# Fitting a minibinder to exposed tryptophans on an acidic surface

This site asks a binder to cover hydrophobic side chains that lie among carboxylates. Burying the former is generally favourable, while taking water from the latter is costly unless they receive a polar partner. The target is a nucleotidyltransferase domain-containing protein from Magnetococcales, and the binder is a helical minibinder of 89 residues. All structures and outcomes here come from computational prediction, with no experimental measurement behind them.

Target sequence: MVAPDIVRTIKNYLNRLEERGMPVAFGVLYGSFSRGDEHADSDVDLVVVSPRFDNPDSWSDTELLWETTVFTDSRIEPVGVGLKQWHEEDGIPLIEIARREGRIIQPY

Starting binder: HLPEAILLEKIKVRILNQIKDEELRREVEKFVEELEKKIEAAGNDLEKVRALALEYFKKIKEIFGDKGEEYKNVMEELMRIIVLLIKMQ

The two are predicted to dock like this:
């Protein structure tokens, strides 16, 4: 079971991304917080699924992911994944791990 | 803070080894050194630390200019350094 305060933290982060102009389909929490073996120094490993990452030029979008952690929770380690990429692309280890064992978190 | 300090040093070495242009490498070294000093000086002043982070996010694109696509992974690692330094405060 994922702790409720981490879920609320992630929802707040995803909502702040939307406020700053990024449409968010959903987040995927993976890693130690997903498995329940986190400790005080654990990062919050988060895939952010957005159609913005299906476009080739994503620097401003990548910058937005990292800037938003500063205003919400600096433990969050964000990775942007395209919406088509999430559903269609095979063979990317991080995406495969997130699909298999990740917890989907809606922004709302 | 010891695990984060070890991670920070690993990231710094990895970044610098990827930069072939000597002048660019020196600019990145200066960026990291200046940021470390300013974050330390800001201490626990959250507003000042956040303002520094935003300033330095903008500086990343300025440093790389038209080489940004070539060094996109390095630029993201610098963002990670900024956030890591904040976390260490």
């Amino acid at each position: 079971m994922v702790a409720p305060d981490i879920v609320r933290t992630i929802k707040n982060y995803l909502n702040r991304l939307e406020e700053r102009g990024m449409p968010v389909a959903f987040g995927v929490l993976y890693g130690s917080f997903s498995r329940g073996d986190e400790h005080a120094d654990s990062d919050v490993d988060l895939v952010v699924v957005s159609p913005r990452f299906d476009n080739p030029d994503s620097w401003s979008d990548t910058e937005l992911l990292w800037e938003t952690t500063v205003f919400t929770d600096s433990r969050i380690e964000p990775v942007g994944v395209g919406l088509k990429q999430w559903h269609e692309e095979d063979g990317i280890p991080l995406i495969e791990i997130a699909r298999r064992e990740g917890r989907i978190i809606q922004p709302y | 803070h010891l695990p984060e300090a070890i991670l920070l040093e690993k990231i710094k070495v990895r970044i610098l080894n990827q930069i072939k242009d000597e002048e660019l490498r020196r600019e990145v070294e200066k960026f990291v050194e200046e940021l470390e000093k300013k974050i330390e000086a800001a201490g626990n002043d959250l507003e000042k630390v956040r303002a520094l982070a935003l300033e330095y996010f903008k500086k990343i694109k300025e440093i790389f200019g038209d080489k940004g696509e070539e060094y996109k992974n390095v630029m993201e690692e610098l963002m990670r350094i900024i956030v890591l330094l904040i976390k260490m405060q």

The target's helical surface presents W59, W66, V70 and F71 alongside E63 and E67. Its loops add D41, D43 and D57, and a strand adds E77. The binder meets this surface mainly with helices 3 and 4. Each trial makes substitutions in the template, meaning the best design so far.

## 1. I86L

With I86L in helix 4, predicted binding is essentially unchanged, and the starting design remains the template. Leucine rests on target V70 just as isoleucine does, so either isomer seems adequate. Elsewhere, binder K58 gains a salt bridge to target E67, while binder E69 approaches the like-charged target D57.

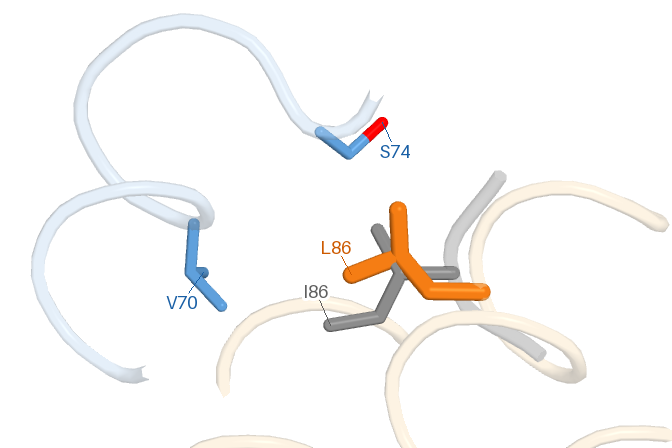
I86L beside target V70 and S74, with the old side chain in gray, the new one in orange and target residues in blue. Throughout, dashed lines are the polar contacts of just the one model drawn; only those that persist from model to model count as bonds in the text.

## 2. R50K and K72R

The design carrying R50K in helix 3 and K72R in helix 4 is predicted to bind better. K50 stays on target V70 but gives up arginine's hydrogen bond to that backbone and its contact with target F71. Where K72 only grazes the target, R72 pairs with D57 and lies against W59, as suits a flat, charged guanidinium group.

Binder K58 also bridges to target E67, binder K87 reaches target S74, and binder E76 trades its hydrogen bond to target W66 for contact with W59. R72 offers a plausible explanation, but neither substitution is tested alone. Both enter the template.

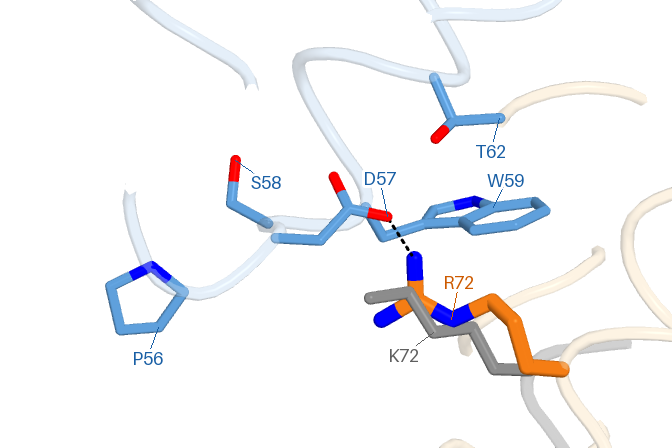
K72R with target P56, D57, S58, W59 and T62.

## 3. R72L and E76D

Together, R72L and E76D in helix 4 give a design predicted to bind worse. Leucine still touches target W59 but cannot pair with target D57. The shorter D76 hydrogen-bonds to target W66 in place of glutamate's packing against W59 and T62. That bond apparently fails to repay the combined losses, and the template stands.

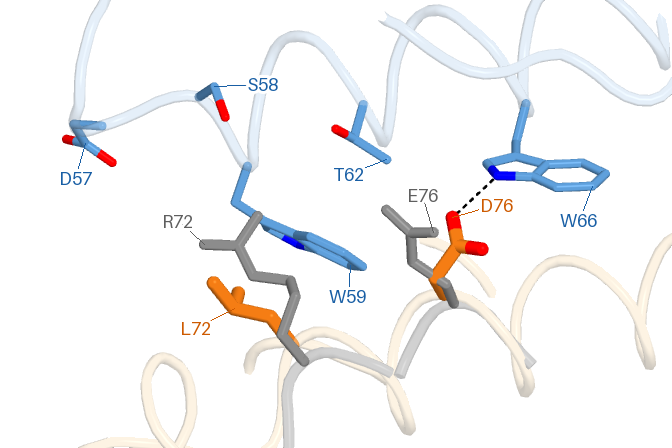
R72L and E76D near target D57, S58, W59, T62 and W66.

## 4. M79K

The helix 4 variant M79K is predicted to bind far worse and is dropped. Methionine lies among target W59, E63 and W66, whereas the lysine variant cannot be placed reliably. Burying a charge between the tryptophans probably costs more than the nearby glutamate can return.

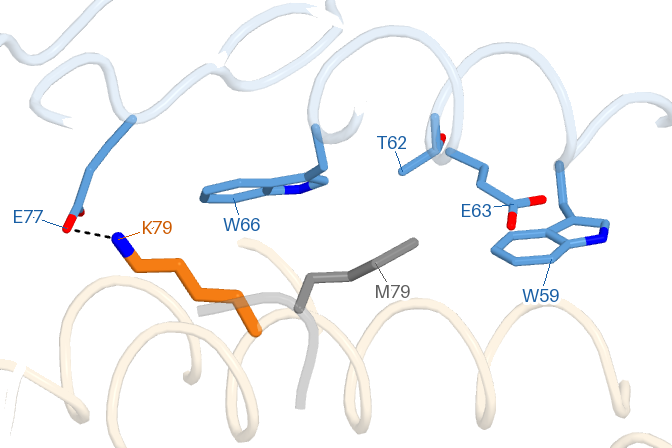
M79K amid target W59, T62, E63, W66 and E77.

## 5. F57Q

F57Q, in helix 3, makes predicted binding much worse. Phenylalanine spans target W66, E67 and V70, and glutamine retains only W66. The salt bridges from binder K58 and R72 also disappear, as does the contact of binder K87 with target S74. A polar amide seems a poor cover for this patch, and the template keeps F57.

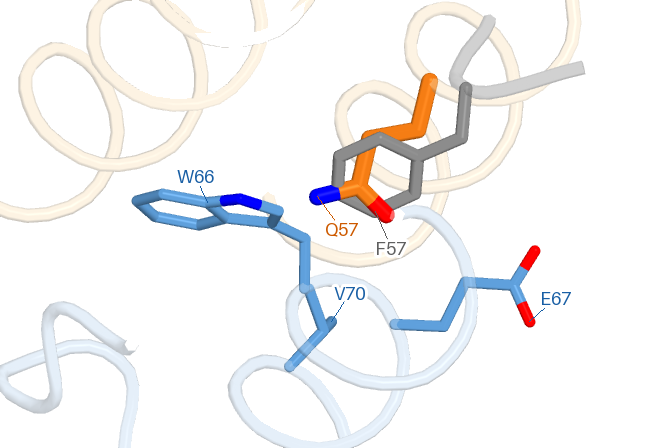
F57Q against target W66, E67 and V70.

## 6. F57K

At the same position, F57K is also predicted to bind far worse and is set aside. No dependable arrangement of the complex emerges. Although lysine might in principle pair with target E67, the result suggests that hydrophobic cover for target W66 and V70 matters more.

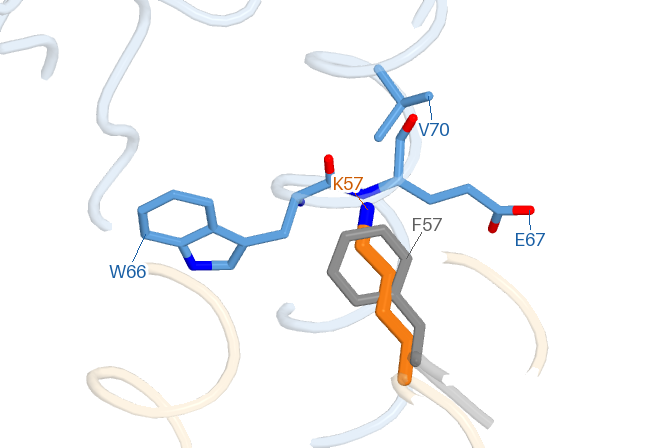
F57K with target W66, E67 and V70.

## 7. A53T and E76P

Combining A53T in helix 3 with E76P in helix 4 leaves predicted binding far worse, so neither is kept. In the template, A53 skims target V70 and E76 lies on target W59 and T62. The variant's contacts are too uncertain to read. Proline may distort helix 4, though threonine could also crowd the interface.

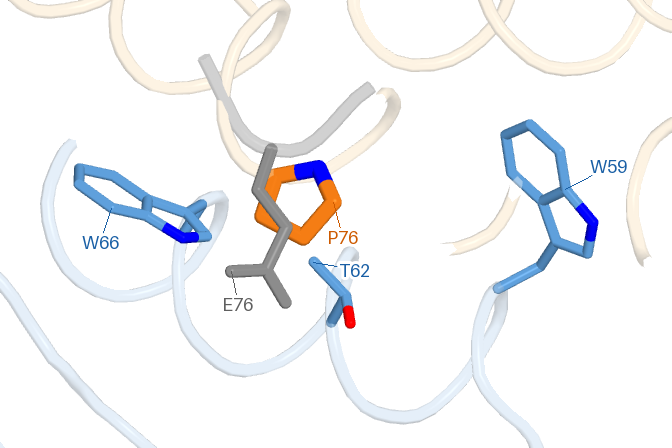
E76P near target W59, T62 and W66.

## 8. R72L and M79K

The helix 4 pair R72L and M79K is predicted to bind far worse and is discarded. It removes the partner of target D57 and the methionine contacting target W59, E63 and W66, leaving no trustworthy binding mode. M79K alone produces a similar result, so it could account for this one.

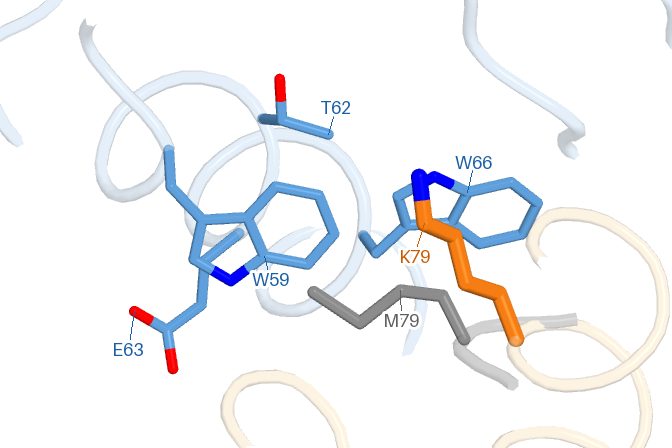
M79K beside target W59, T62, E63 and W66.

## 9. A53W, F57H and M75Y

With A53W and F57H in helix 3 and M75Y in helix 4, the design is predicted to bind much worse. The original residues face target V70, W66, E67 and W59, but the variant finds no convincing placement. Added bulk at 53 and 75, or polarity at 57, could be responsible. The template is unchanged.

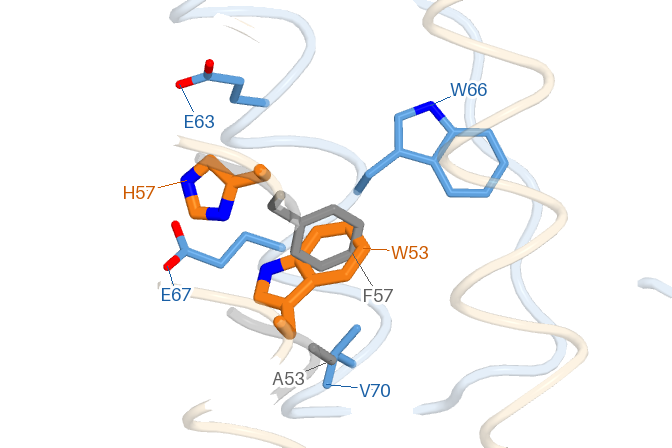
F57H and A53W with target E63, W66, E67 and V70.

## 10. R72K, E76V and R80A

R72K, E76V and R80A, all in helix 4, worsen predicted binding and are not retained. V76 contacts target W59 and W66, and A80 still touches W66, but the arginines' salt bridges to target D57 and E77 are gone. K72 scarcely reaches target W59, and binder I60 leaves it. The remaining hydrophobic contact seems insufficient to compensate.

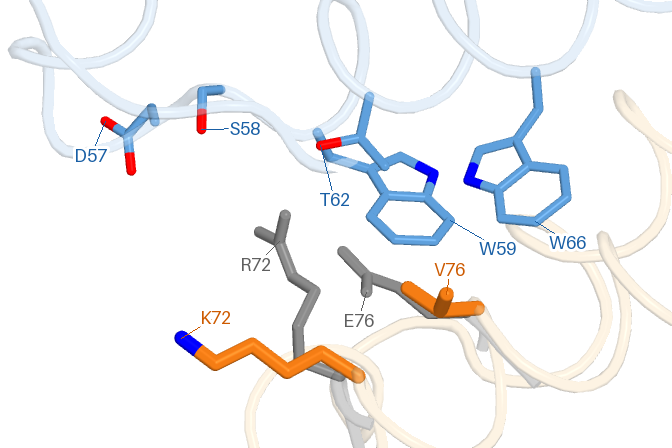
R72K and E76V alongside target D57, S58, W59, T62 and W66.

## 11. P3R

P3R in helix 1 is predicted to bind about as well as the template, which stays in place. Proline only brushes target D41, while arginine hydrogen-bonds to its backbone. A bond at the edge of an interface competes with water, which may explain the lack of benefit.

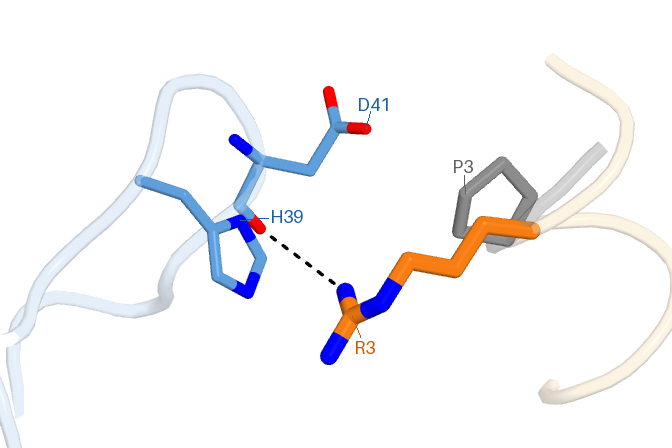
P3R near target H39 and D41.

## 12. F57M

The helix 3 variant F57M is predicted to bind far better and becomes the template. Methionine touches target W66, E67 and V70, as phenylalanine does, and binder L54 now reaches V70 too. Such similar contacts hardly explain the size of the gain. Perhaps a flexible side chain lets the helix settle more snugly while supplying the nonpolar character that glutamine, lysine and histidine lack.

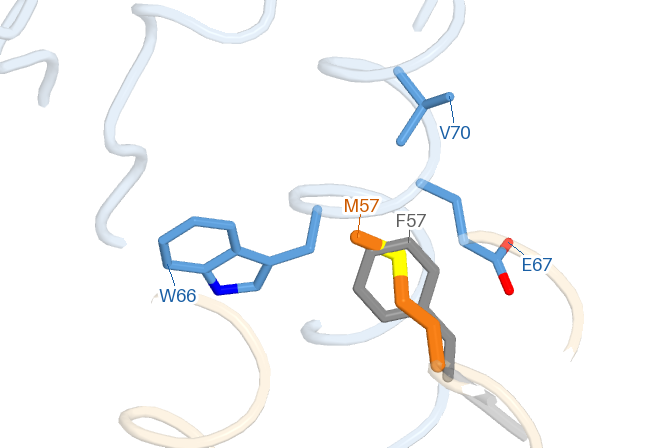
F57M against target W66, E67 and V70.

## 13. M75D

M75D in helix 4 makes predicted binding far worse, so methionine stays. Aspartate remains against target W59 but brings negative charge close to target E63. Binder K61 gains a salt bridge to E63 and binder E76 a hydrogen bond to target W66, yet binder K58 and R72 lose their bridges and I60 comes off W59. Repulsion and poorer cover of the tryptophan are likely causes.

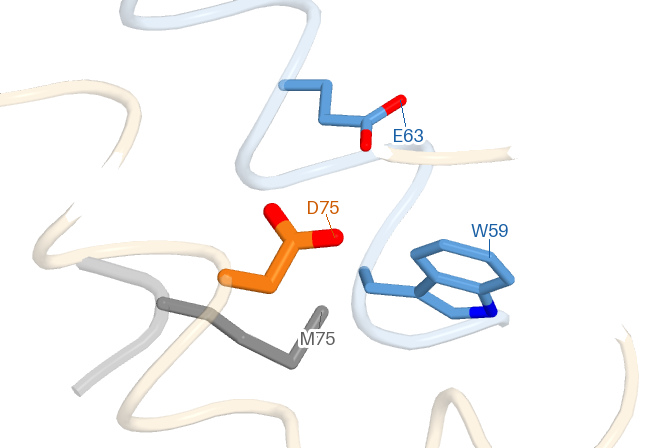
M75D beside target W59 and E63.

## 14. K50V and I60V

The design with K50V and I60V in helix 3 is predicted to bind much worse and goes no further. The valines keep their predecessors' partners, target V70 and W59 respectively, although binder R72 loses its bridge to target D57. These contacts explain little of so large a drop. Shorter reach or valine's modest helix propensity may contribute.

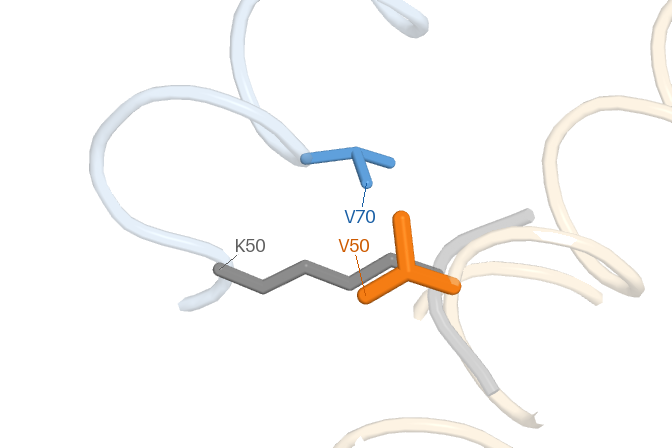
K50V next to target V70.

## 15. I60T, E76D and K87S

Predicted binding is far worse with I60T in helix 3 and E76D and K87S in helix 4, and the template stands. The complex is too uncertain to assign new contacts. Threonine adds polarity opposite target W59, aspartate shortens a packing side chain, and serine cannot replace lysine's salt bridge to target D43. Any of these could matter.

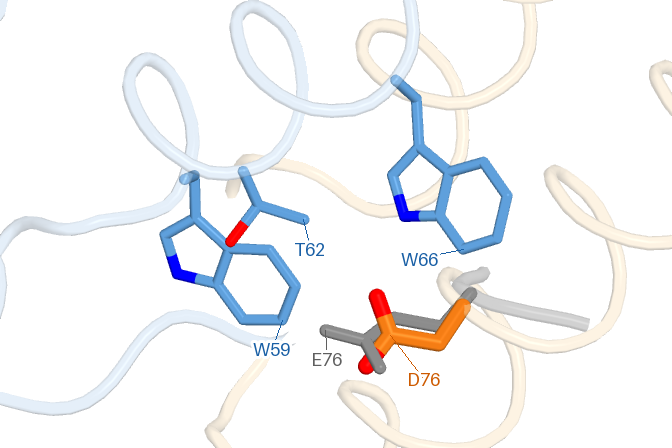
E76D with target W59, T62 and W66.

## 16. E4L, L7K and K61V

With E4L and L7K in helix 1 and K61V in helix 3, the design is predicted to bind better. L4 rests against target D41, removing a close approach between like charges. K7 forms salt bridges with target D43 and E77, where leucine has no consistent partner. V61 preserves lysine's contact with target W59. Improved charge matching on helix 1 is a reasonable inference, though no substitution is isolated. All three join the template.

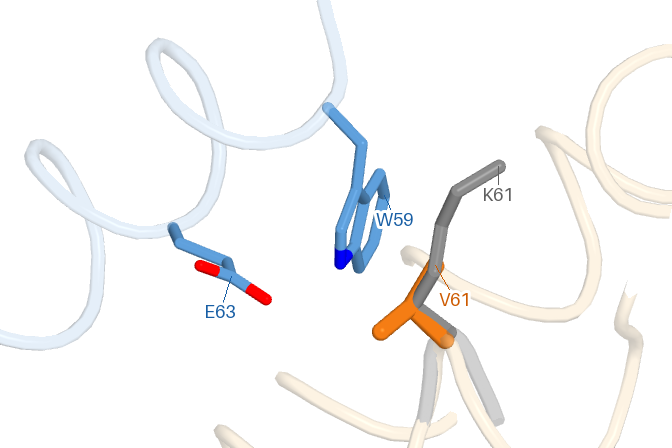
K61V near target W59 and E63.

## 17. E76F and M79K

E76F with M79K, both in helix 4, is predicted to bind far worse and is dropped. In the current template, E76 lies against target W66 and hydrogen-bonds to it, while M79 contacts target W59, E63 and W66. The variant has no reliable docked structure. Because M79K is so damaging alone, this says little about phenylalanine at 76.

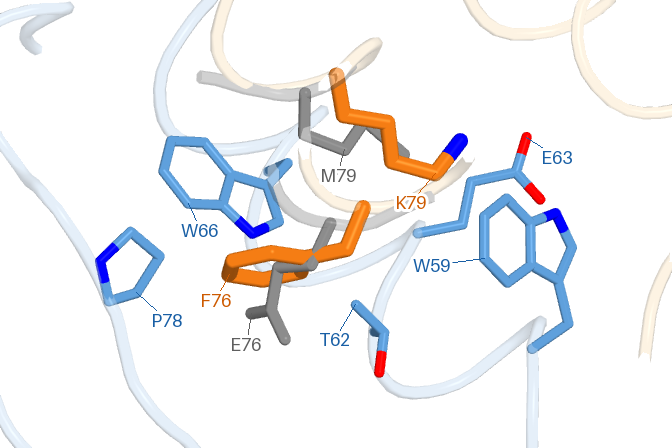
M79K and E76F among target W59, T62, E63, W66 and P78.

## 18. L54H, M79F and I86N

L54H in helix 3, with M79F and I86N in helix 4, gives much worse predicted binding, and none is kept. H54 hydrogen-bonds to target E67 but abandons leucine's contacts with V70 and F71. F79 exchanges target W59 for T62, and N86 hardly reaches target V70, which isoleucine covers.

Binder M57 also shifts from target V70 to E63, and binder L4 and K58 lose their interactions with target D41 and E67. Uncovering V70 is a common thread, though the effects cannot be separated.

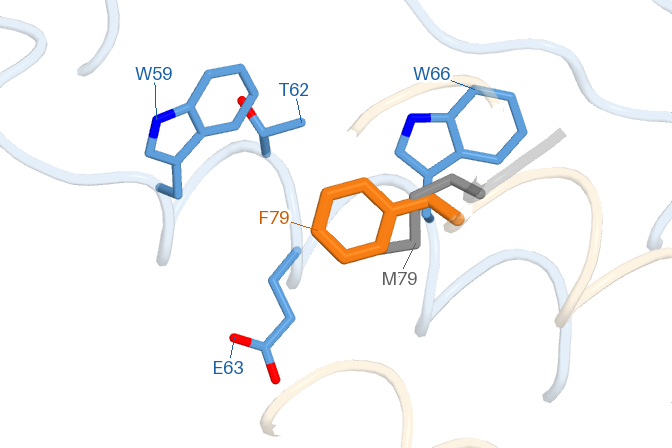
M79F amid target W59, T62, E63 and W66.

## 19. E76R

The helix 4 substitution E76R leaves the design predicted to bind far worse, so glutamate stays. Arginine makes only glancing contact with target W66, forfeiting glutamate's packing and hydrogen bond. Binder V61 reaches target E63, but binder I60 and M79 leave target W59, and R72 loses its bridge to target D57. Even opposite an acidic surface, another cation between binder R72 and R80 may unsettle the local fit.

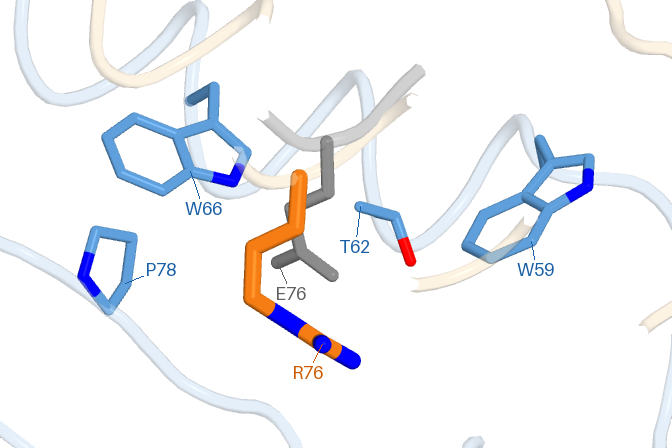
E76R beside target W59, T62, W66 and P78.

## The final design and what the target wants

The best design comes from trial 16 and is predicted to bind far better than the start, with a confidently modelled interface. It carries E4L, L7K, R50K, F57M, K61V and K72R.

Final sequence: HLPLAIKLEKIKVRILNQIKDEELRREVEKFVEELEKKIEAAGNDLEKVKALALEYMKKIVEIFGDKGEEYRNVMEELMRIIVLLIKMQ

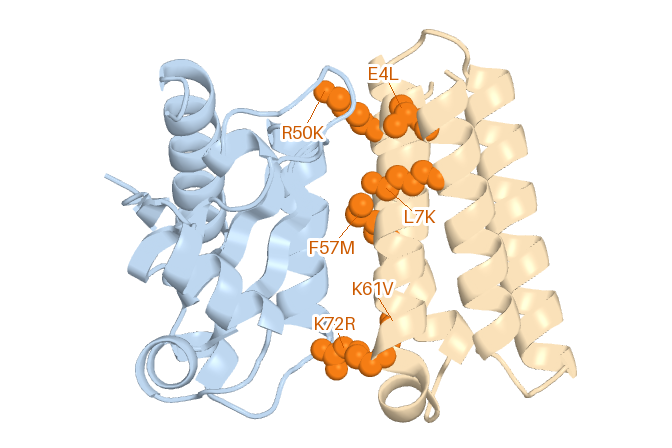
The whole final complex, with the target in pale blue, the binder in pale orange and side chains that differ from the start as orange spheres.

The predictions favor a nonpolar centre on helices 3 and 4. Binder I60, V61, M75 and M79 cover target W59, while binder M57, M79 and V83 cover target W66. Binder L54, M57 and I86 gather around target V70, with leucine serving about equally at 86. The clearest evidence comes from single substitutions: methionine is preferred to phenylalanine at 57, and strongly preferred to aspartate at 75 or lysine at 79.

Around that centre, the favored design places cations within reach of particular acids. Binder K7 pairs with target D43 and E77, K58 with target E67, R72 with target D57, R80 with target E77, and K87 with target D43. The individual worth of these pairs is less certain, since none of these residues is varied alone. Binder position 76 does best as glutamate, which can accept a hydrogen bond from target W66.

The predictions argue against charged or polar groups at binder positions 57, 75 and 79, against arginine at 76, and more tentatively against proline within helix 4 or shortened side chains at the interface. Overall, they favor pliable hydrophobic side chains over the target's tryptophans and valine, with positive charge at the rim where it can meet a carboxylate.